Client: The target is NapD from Planctomycetota, possibly just one domain of it: MPTSGLVITFESEISDRDELLRLLRADPMITVGVVQDNKCAIVLESDSKQQDREYWEWIRSLAGVADLQVAFIGFEEGPESEPPA

The starting nanobody, numbered sequentially along its chain, is: QVQLQESGGGLVQPGGSLRLSCAASGSISSIFEMGWYRQAPGKQRELVAAIYSSGSTLYADSVKGRFTISRDNAKNTVYLQMNSLKPEDTAVYYCTAIYPRRPGKYWGQGTQVTVSS

This is the structural model for those sequences.
């Protein structure tokens, strides 16, 4: 399973982004990290490299998203990437 | 695939109103986001408003309080009610649609809105 660390930059002309953040948080493949100023860090854990790229392009196309930068890409498998309960 | 057709553009005086419509050729209930973008001559395209399948909305700061986006799934149509129009709202307005978790943004052909006295 690929894992991507991504940084979303929001459009500066859209100051109320609560709905977009809520929608990102609701996606089971996405973990939302630090949100600071007009940027948001996420971790994407998709089922394949193809799905990963489809997610990247999908996120780039969303209303209110100005840019998406790939900070890292990993190919480690399984639940050991999750914190202990 | 969805096809989008805008209508409702035209010439209007400052302070006037217009209602744009965007008819979709398929069910819009499966679409993640529909939206309106605009492009004035010599300017970059900009987001105006978006509506998600949840019914939640997003507005550019420049139009918030003046424009309202809504959707009617029974009619496969998304609307943009534009009130208190200003000359700076003059642009070609494009309807868009995005499916969830897939690449591709679908665009209509655009409808001209001109705000001039």
């Amino acid at each position: 399973m690929p894992t991507s660390g991504l940084v979303i930059t929001f459009e500066s002309e859209i100051s109320d982004r609560d709905e977009l953040l809520r929608l990102l948080r609701a996606d089971p493949m996405i973990t939302v990290g630090v949100v600071q100023d007009n940027k948001c860090a996420i971790v994407l854990e998709s089922d394949s490299k193809q799905q990963d790229r489809e997610y990247w392009e999908w996120i780039r196309s969303l209303a209110g998203v100005a840019d998406l930068q790939v900070a890292f890409i990993g190919f480690e498998e399984g639940p050991e990437s999750e914190p202990p309960a | 695939q969805v096809q989008l057709q805008e209508s409702g553009g035209g010439l209007v005086q400052p302070g006037g109103s217009l209602r744009l419509s965007c008819a979709a050729s398929g069910s819009i209930s499966s679409i993640f986001e529909m939206g309106w973008y605009r492009q004035a001559p010599g300017k970059q395209r900009e987001l105006v408003a978006a509506i998600y399948s949840s019914g939640s909305t997003l507005y550019a700061d420049s139009v918030k309080g003046r424009f309202t986006i809504s959707r009617d799934n029974a009619k496969n149509t998304v609307y943009l009610q534009m009130n208190s129009l200003k000359p700076e709202d003059t642009a070609v307005y494009y309807c868009t649609a995005i499916y969830p978790r897939r690449p591709g943004k679908y665009w209509g052909q655009g409808t001209q809105v001109t705000v001039s006295s």

How does it sit?

Consultant: All structures and binding outcomes here are computed, not measured. The nanobody covers a helical face and nearby loops. Its F32 lies against target L23, W58 and L62, while CDR3 runs along target E54 to S61. Framework D61 hydrogen-bonds with target E13 and S15, and framework K64 pairs with target D16. Each round is compared with the baseline, the best design so far.

Client: What comes of T57→M + R101→S?

Consultant: Predicted affinity falls sharply, and the binder has no reliable placement. T57 in CDR2 only grazes target E19, but R101 in CDR3 forms a salt bridge with target D27, hydrogen-bonds to Y55 and lies against Y55 and W58. Serine lacks that reach and charge, making it the likelier culprit.

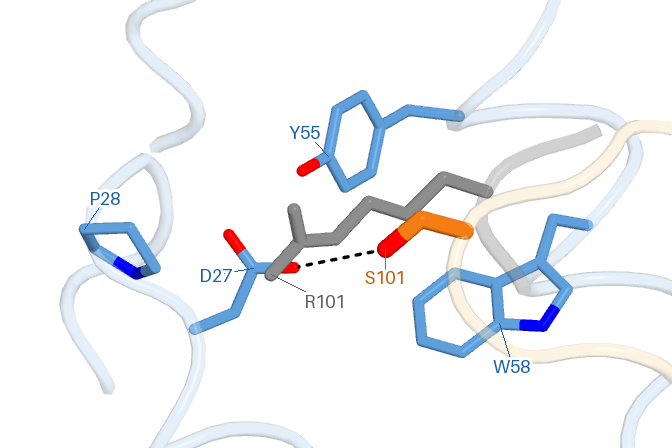
R101→S near target D27, Y55 and W58, with the old side chain gray, the new one orange and target residues blue. In every panel, a dashed line is a polar contact in that particular model; only those that persist from model to model count as bonds in the text.

Client: And L58→R + Y99→W?

Consultant: This scores below the baseline, with an uncertain pose. L58 in CDR2 rests against target I14 and A63, a nonpolar patch that may not suit a charge. Y99 in CDR3 bonds to target W58 through its backbone, which a larger ring might displace.

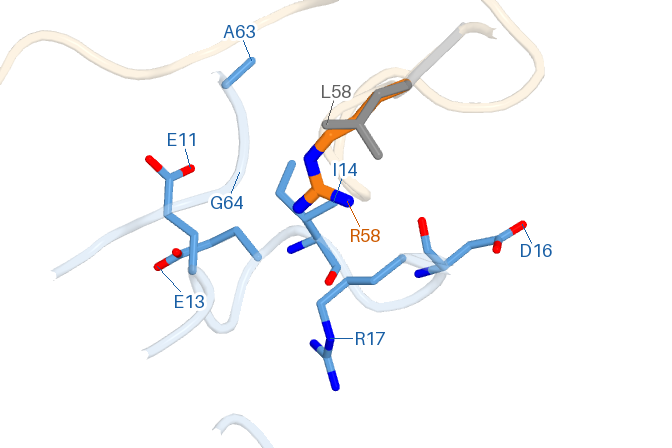
L58→R overlaid on the earlier pose, near target I14, R17 and A63.

Client: What about S56→G + K105→R?

Consultant: The modelled interface improves greatly, and this becomes the baseline. In CDR2, S56 hydrogen-bonds to target E19, whereas glycine just brushes it. In CDR3, arginine keeps lysine's bond to the backbone of target S61 but loses the packing there. These contacts don't explain the gain. Glycine may let the loop settle differently, but neither substitution can take the credit alone.

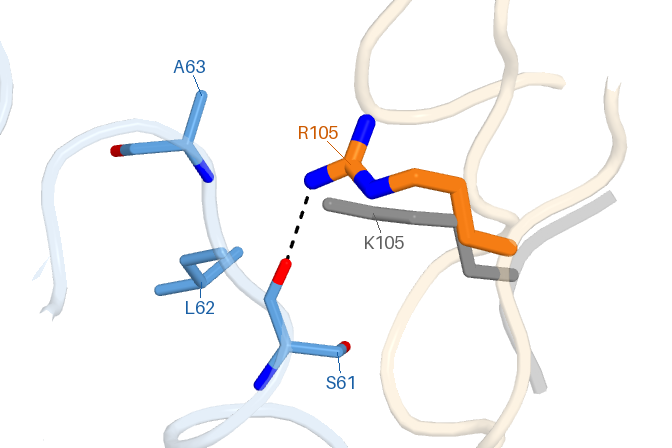
K105→R beside target S61, L62 and A63.

Client: How does Y52→E + Y99→W fare?

Consultant: It is predicted to bind much more weakly, with no dependable pose. The Y52 ring in CDR2 lies against target E19 and L23. Glutamate removes that ring and would put one acid beside another, although the tryptophan may contribute too.

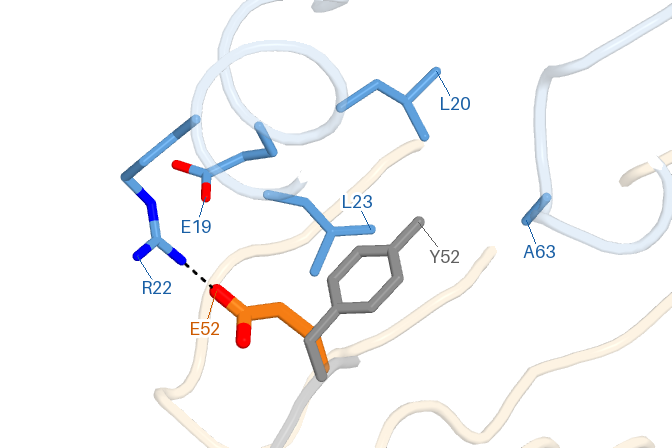
Y52→E near target E19, R22 and L23.

Client: And L58→V + P100→D?

Consultant: The pair scores far below the baseline, and its placement is unresolved. Binder L58 now touches target I14, L20 and A63, which valine may be too short to reach. P100 in CDR3 only skims target W58, but aspartate adds negative charge near an already acidic surface.

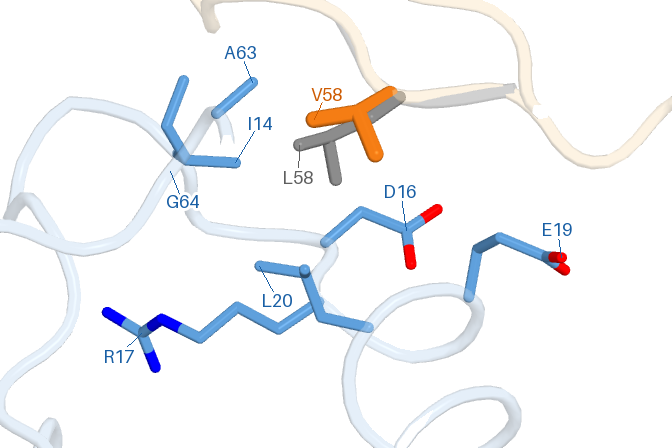
L58→V superimposed on the earlier pose, near target I14, L20 and A63.

Client: What happens with L58→A + R101→Y?

Consultant: The modelled interface deteriorates badly, leaving no trustworthy pose. Alanine gives up most of leucine's nonpolar surface. Tyrosine could conceivably lie against the target's aromatic rings, but cannot form arginine's salt bridge with target D27.

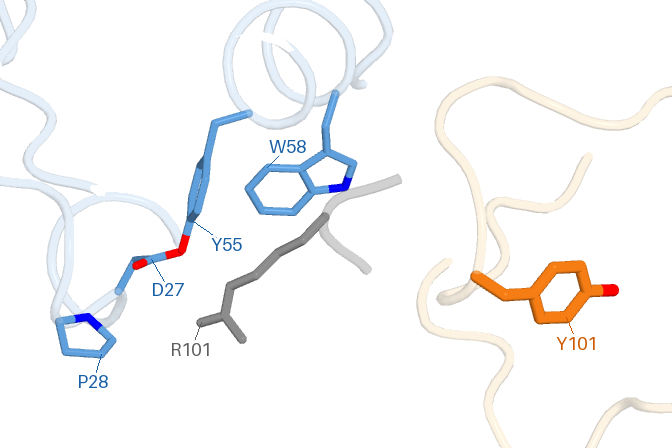
R101→Y placed on the earlier pose, near target D27, Y55 and W58.

Client: What about E33→G + I98→A?

Consultant: Predicted affinity drops steeply. In CDR1, E33 touches target A63 and hydrogen-bonds to its backbone, while glycine makes no lasting contact. In CDR3, I98 rests against target S61, which alanine hardly reaches.

The binder also seems to shift. Its L58, Y99 and P103 lose their contacts with target A63, W58 and E54, respectively. Framework L47 gains packing and a backbone bond with target E13, but framework E46 comes close to that same acid, probably unfavorably.

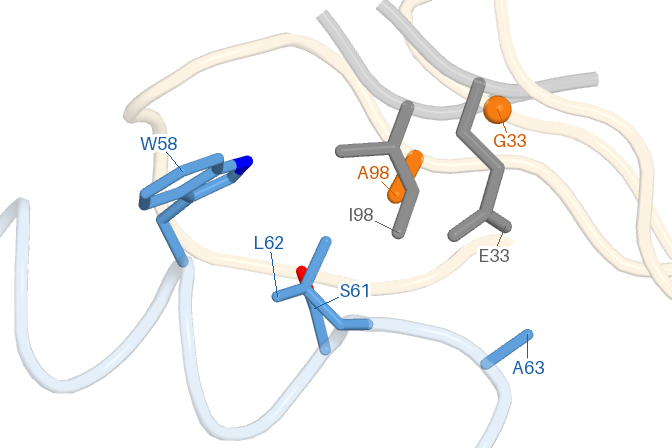
E33→G + I98→A near target W58, S61 and A63.

Client: And Y52→K + R101→S?

Consultant: Binding is predicted to be far weaker, and the pose is unclear. Lysine might in principle pair with target E19, but it lacks a flat ring to cover target L23. Since the arginine also goes, lysine cannot be judged separately.

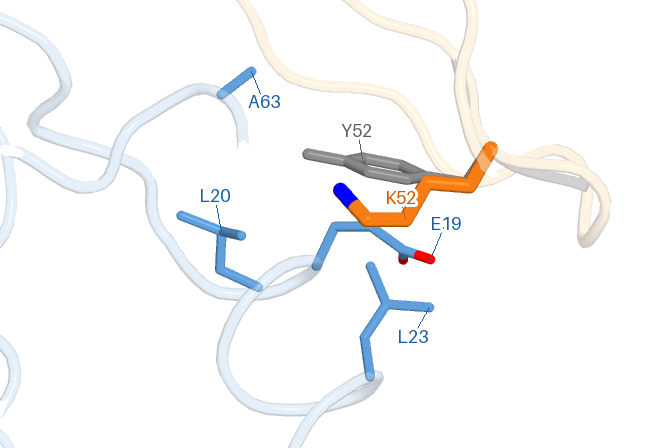
Y52→K overlaid on the earlier pose, near target E19 and L23.

Client: How about R101→M + P103→Y?

Consultant: This scores well below the baseline, without a settled placement. Methionine is long, but cannot pair with target D27. P103 in CDR3 fits against target E54 and E57, where tyrosine may be too bulky or may loosen the loop.

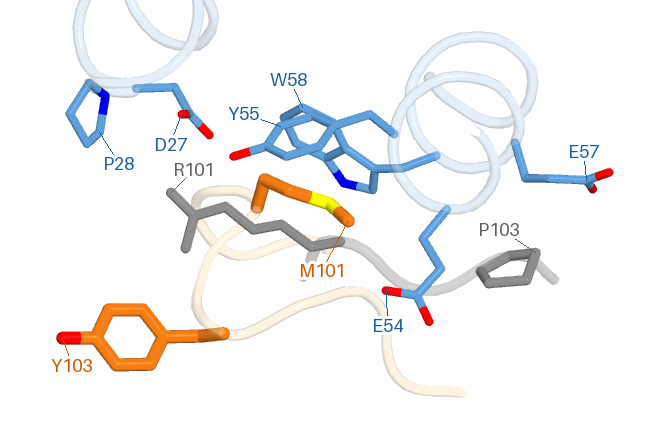
R101→M + P103→Y near target D27, E54, Y55, E57 and W58.

Client: What does F32→L + P103→F do?

Consultant: Predicted affinity falls a long way, and no clear pose emerges. F32 in CDR1 spans the hydrophobic cluster of target L23, W58 and L62, which leucine may fill less fully. The proline again gives way to a large aromatic side chain, so either substitution could be responsible.

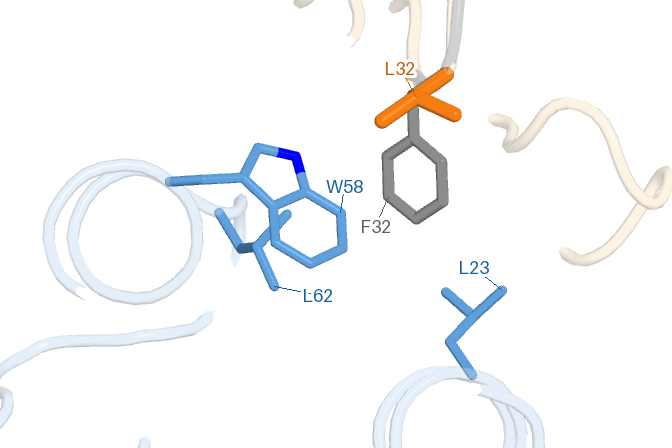
F32→L superimposed on the earlier pose, near target L23, W58 and L62.

Client: And Y52→F + G56→S?

Consultant: The modelled interface deteriorates. Phenylalanine keeps the contact with target L23 but loses the one with E19. The restored serine touches and hydrogen-bonds to target E19, while binder S54 loses its own bond to that residue. The two serines may compete, so adding a hydrogen bond need not be a net gain.

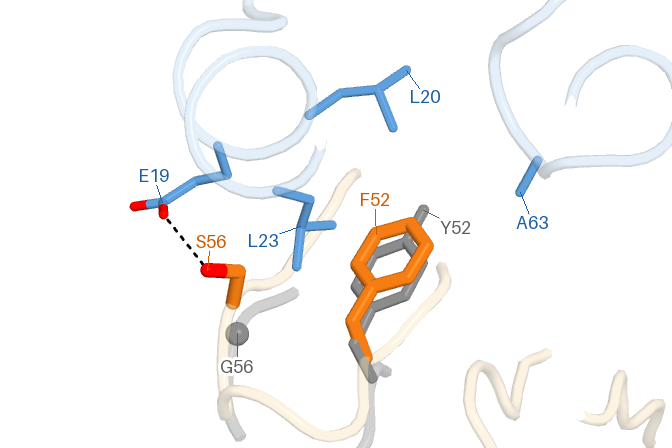
Y52→F + G56→S near target E19, L20 and L23.

Client: What about Y52→F + R105→I?

Consultant: It is predicted to bind much more weakly, with its position in doubt. Phenylalanine removes only a hydroxyl. Isoleucine is the larger chemical change, lacking both the positive charge and a side-chain donor for the backbone of target S61, so it is the stronger suspect.

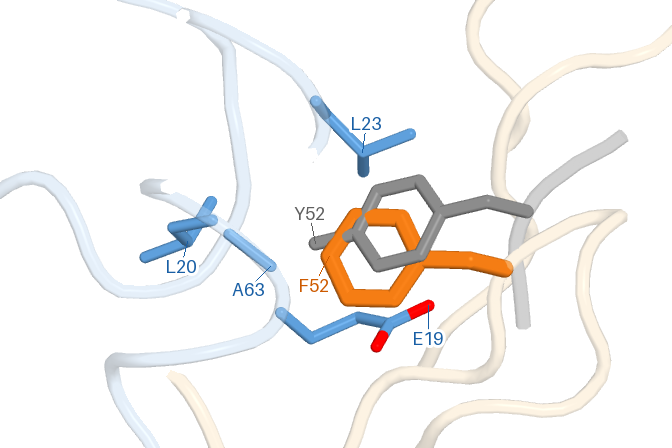
Y52→F beside target E19, L23 and A63.

Client: And S54→V + L58→N?

Consultant: Predicted affinity plunges, and the pose cannot be pinned down. Valine has no hydroxyl to keep the bond from S54 in CDR2 to target E19. Asparagine would bring a polar amide to target I14, L20 and A63. Both plausibly hurt.

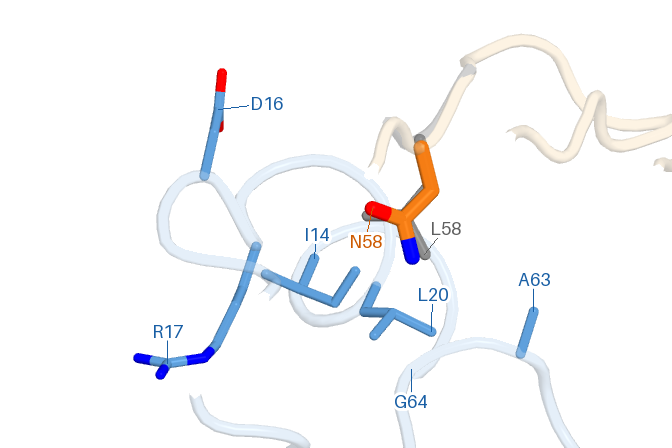
L58→N placed on the earlier pose, near target I14, L20 and A63.

Client: How does Y52→F + P100→N turn out?

Consultant: Predicted affinity rises, and this becomes the baseline. Phenylalanine lies against both target E19 and L23, as tyrosine does, so the hydroxyl appears dispensable here. Asparagine, like proline, only grazes target W58. The contacts don't account for the gain. A freer CDR3 backbone might help, but neither substitution is tested alone.

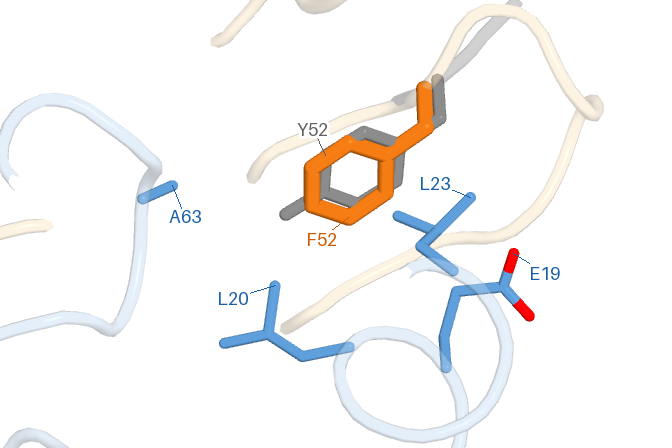
Y52→F near target E19, L20 and L23.

Client: What about Y59→N + Y99→N?

Consultant: This scores far below the baseline, with no convincing placement. Y59 in CDR2 makes only slight contact with target I14, and Y99 bonds to target W58 through backbone atoms that asparagine shares. Direct contacts explain little, so the rings may instead support the binder's own loops.

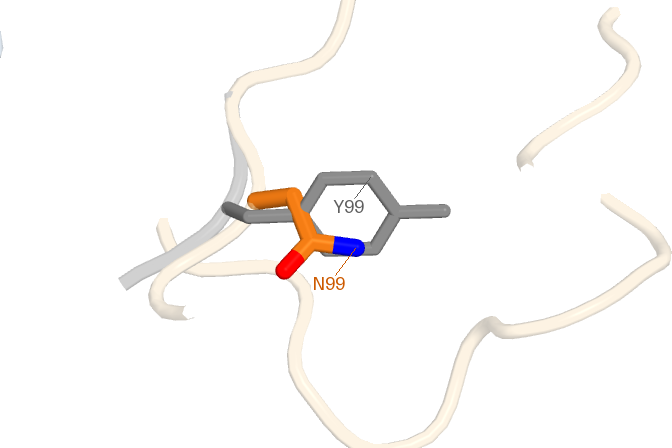
Y99→N overlaid on the earlier pose, with no target residue close enough to draw.

Client: And Y99→D + R101→S?

Consultant: The modelled interface deteriorates severely. Neither new residue keeps a stable contact, so the bond from position 99 to target W58 disappears along with arginine's hold on target D27, Y55 and W58. Removing a positive charge while adding a negative one probably suits this acidic target poorly.

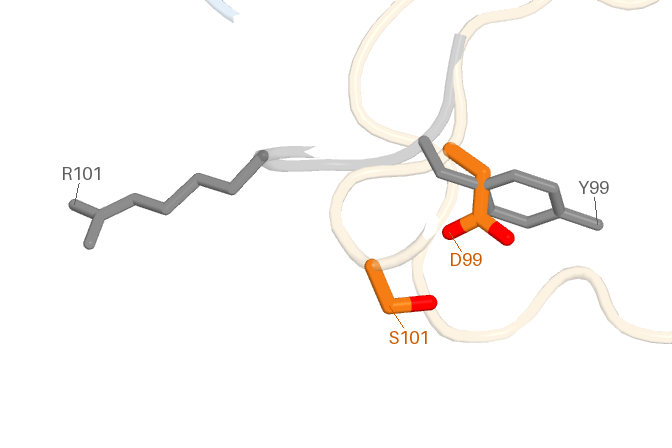
Y99→D + R101→S with the old binder overlaid on the new pose and no target residue close enough to draw.

Client: Which design comes out best overall?

Consultant: The one carrying Y52→F + S56→G + P100→N + K105→R. It is predicted to bind much more tightly than the start, and its modelled interface is confident. Its sequence is: QVQLQESGGGLVQPGGSLRLSCAASGSISSIFEMGWYRQAPGKQRELVAAIFSSGGTLYADSVKGRFTISRDNAKNTVYLQMNSLKPEDTAVYYCTAIYNRRPGRYWGQGTQVTVSS

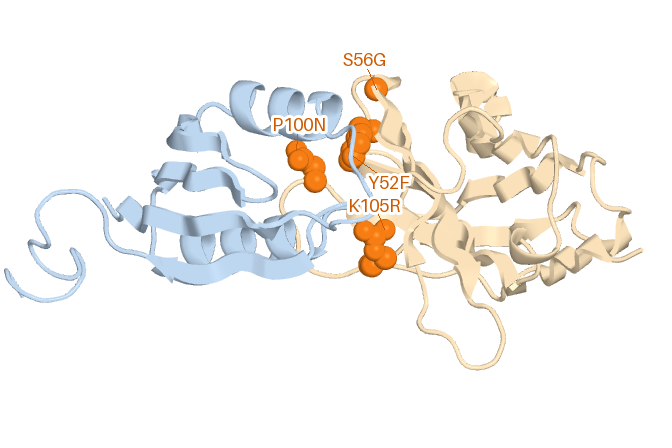
The final complex, with the target pale blue, the binder pale orange and side chains differing from the start as orange spheres.

Client: So what does this target want from a binder?

Consultant: The predictions favor hydrophobic cover for its nonpolar patches. That means an aromatic ring at binder position 32 over target L23, W58 and L62, another at 52 against target E19 and L23, and leucine at 58 against target I14 and A63.

Around these, they favor well-placed polar partners. Binder R101 reaches target D27 and Y55, S54 bonds to target E19, and E33 and R105 bond to the backbones of target A63 and S61, respectively. Framework D61 and K64 hold the target's E13 to D16 loop, though neither is varied. The best design also keeps I98, Y99 and P103 along the target helix, with glycine at 56 and asparagine at 100.

The predictions argue against losing R101, shrinking or polarizing binder L58, adding acids at 52, 99 or 100, and putting large aromatics at 103. Because every round changes two residues, each single-position preference remains an inference.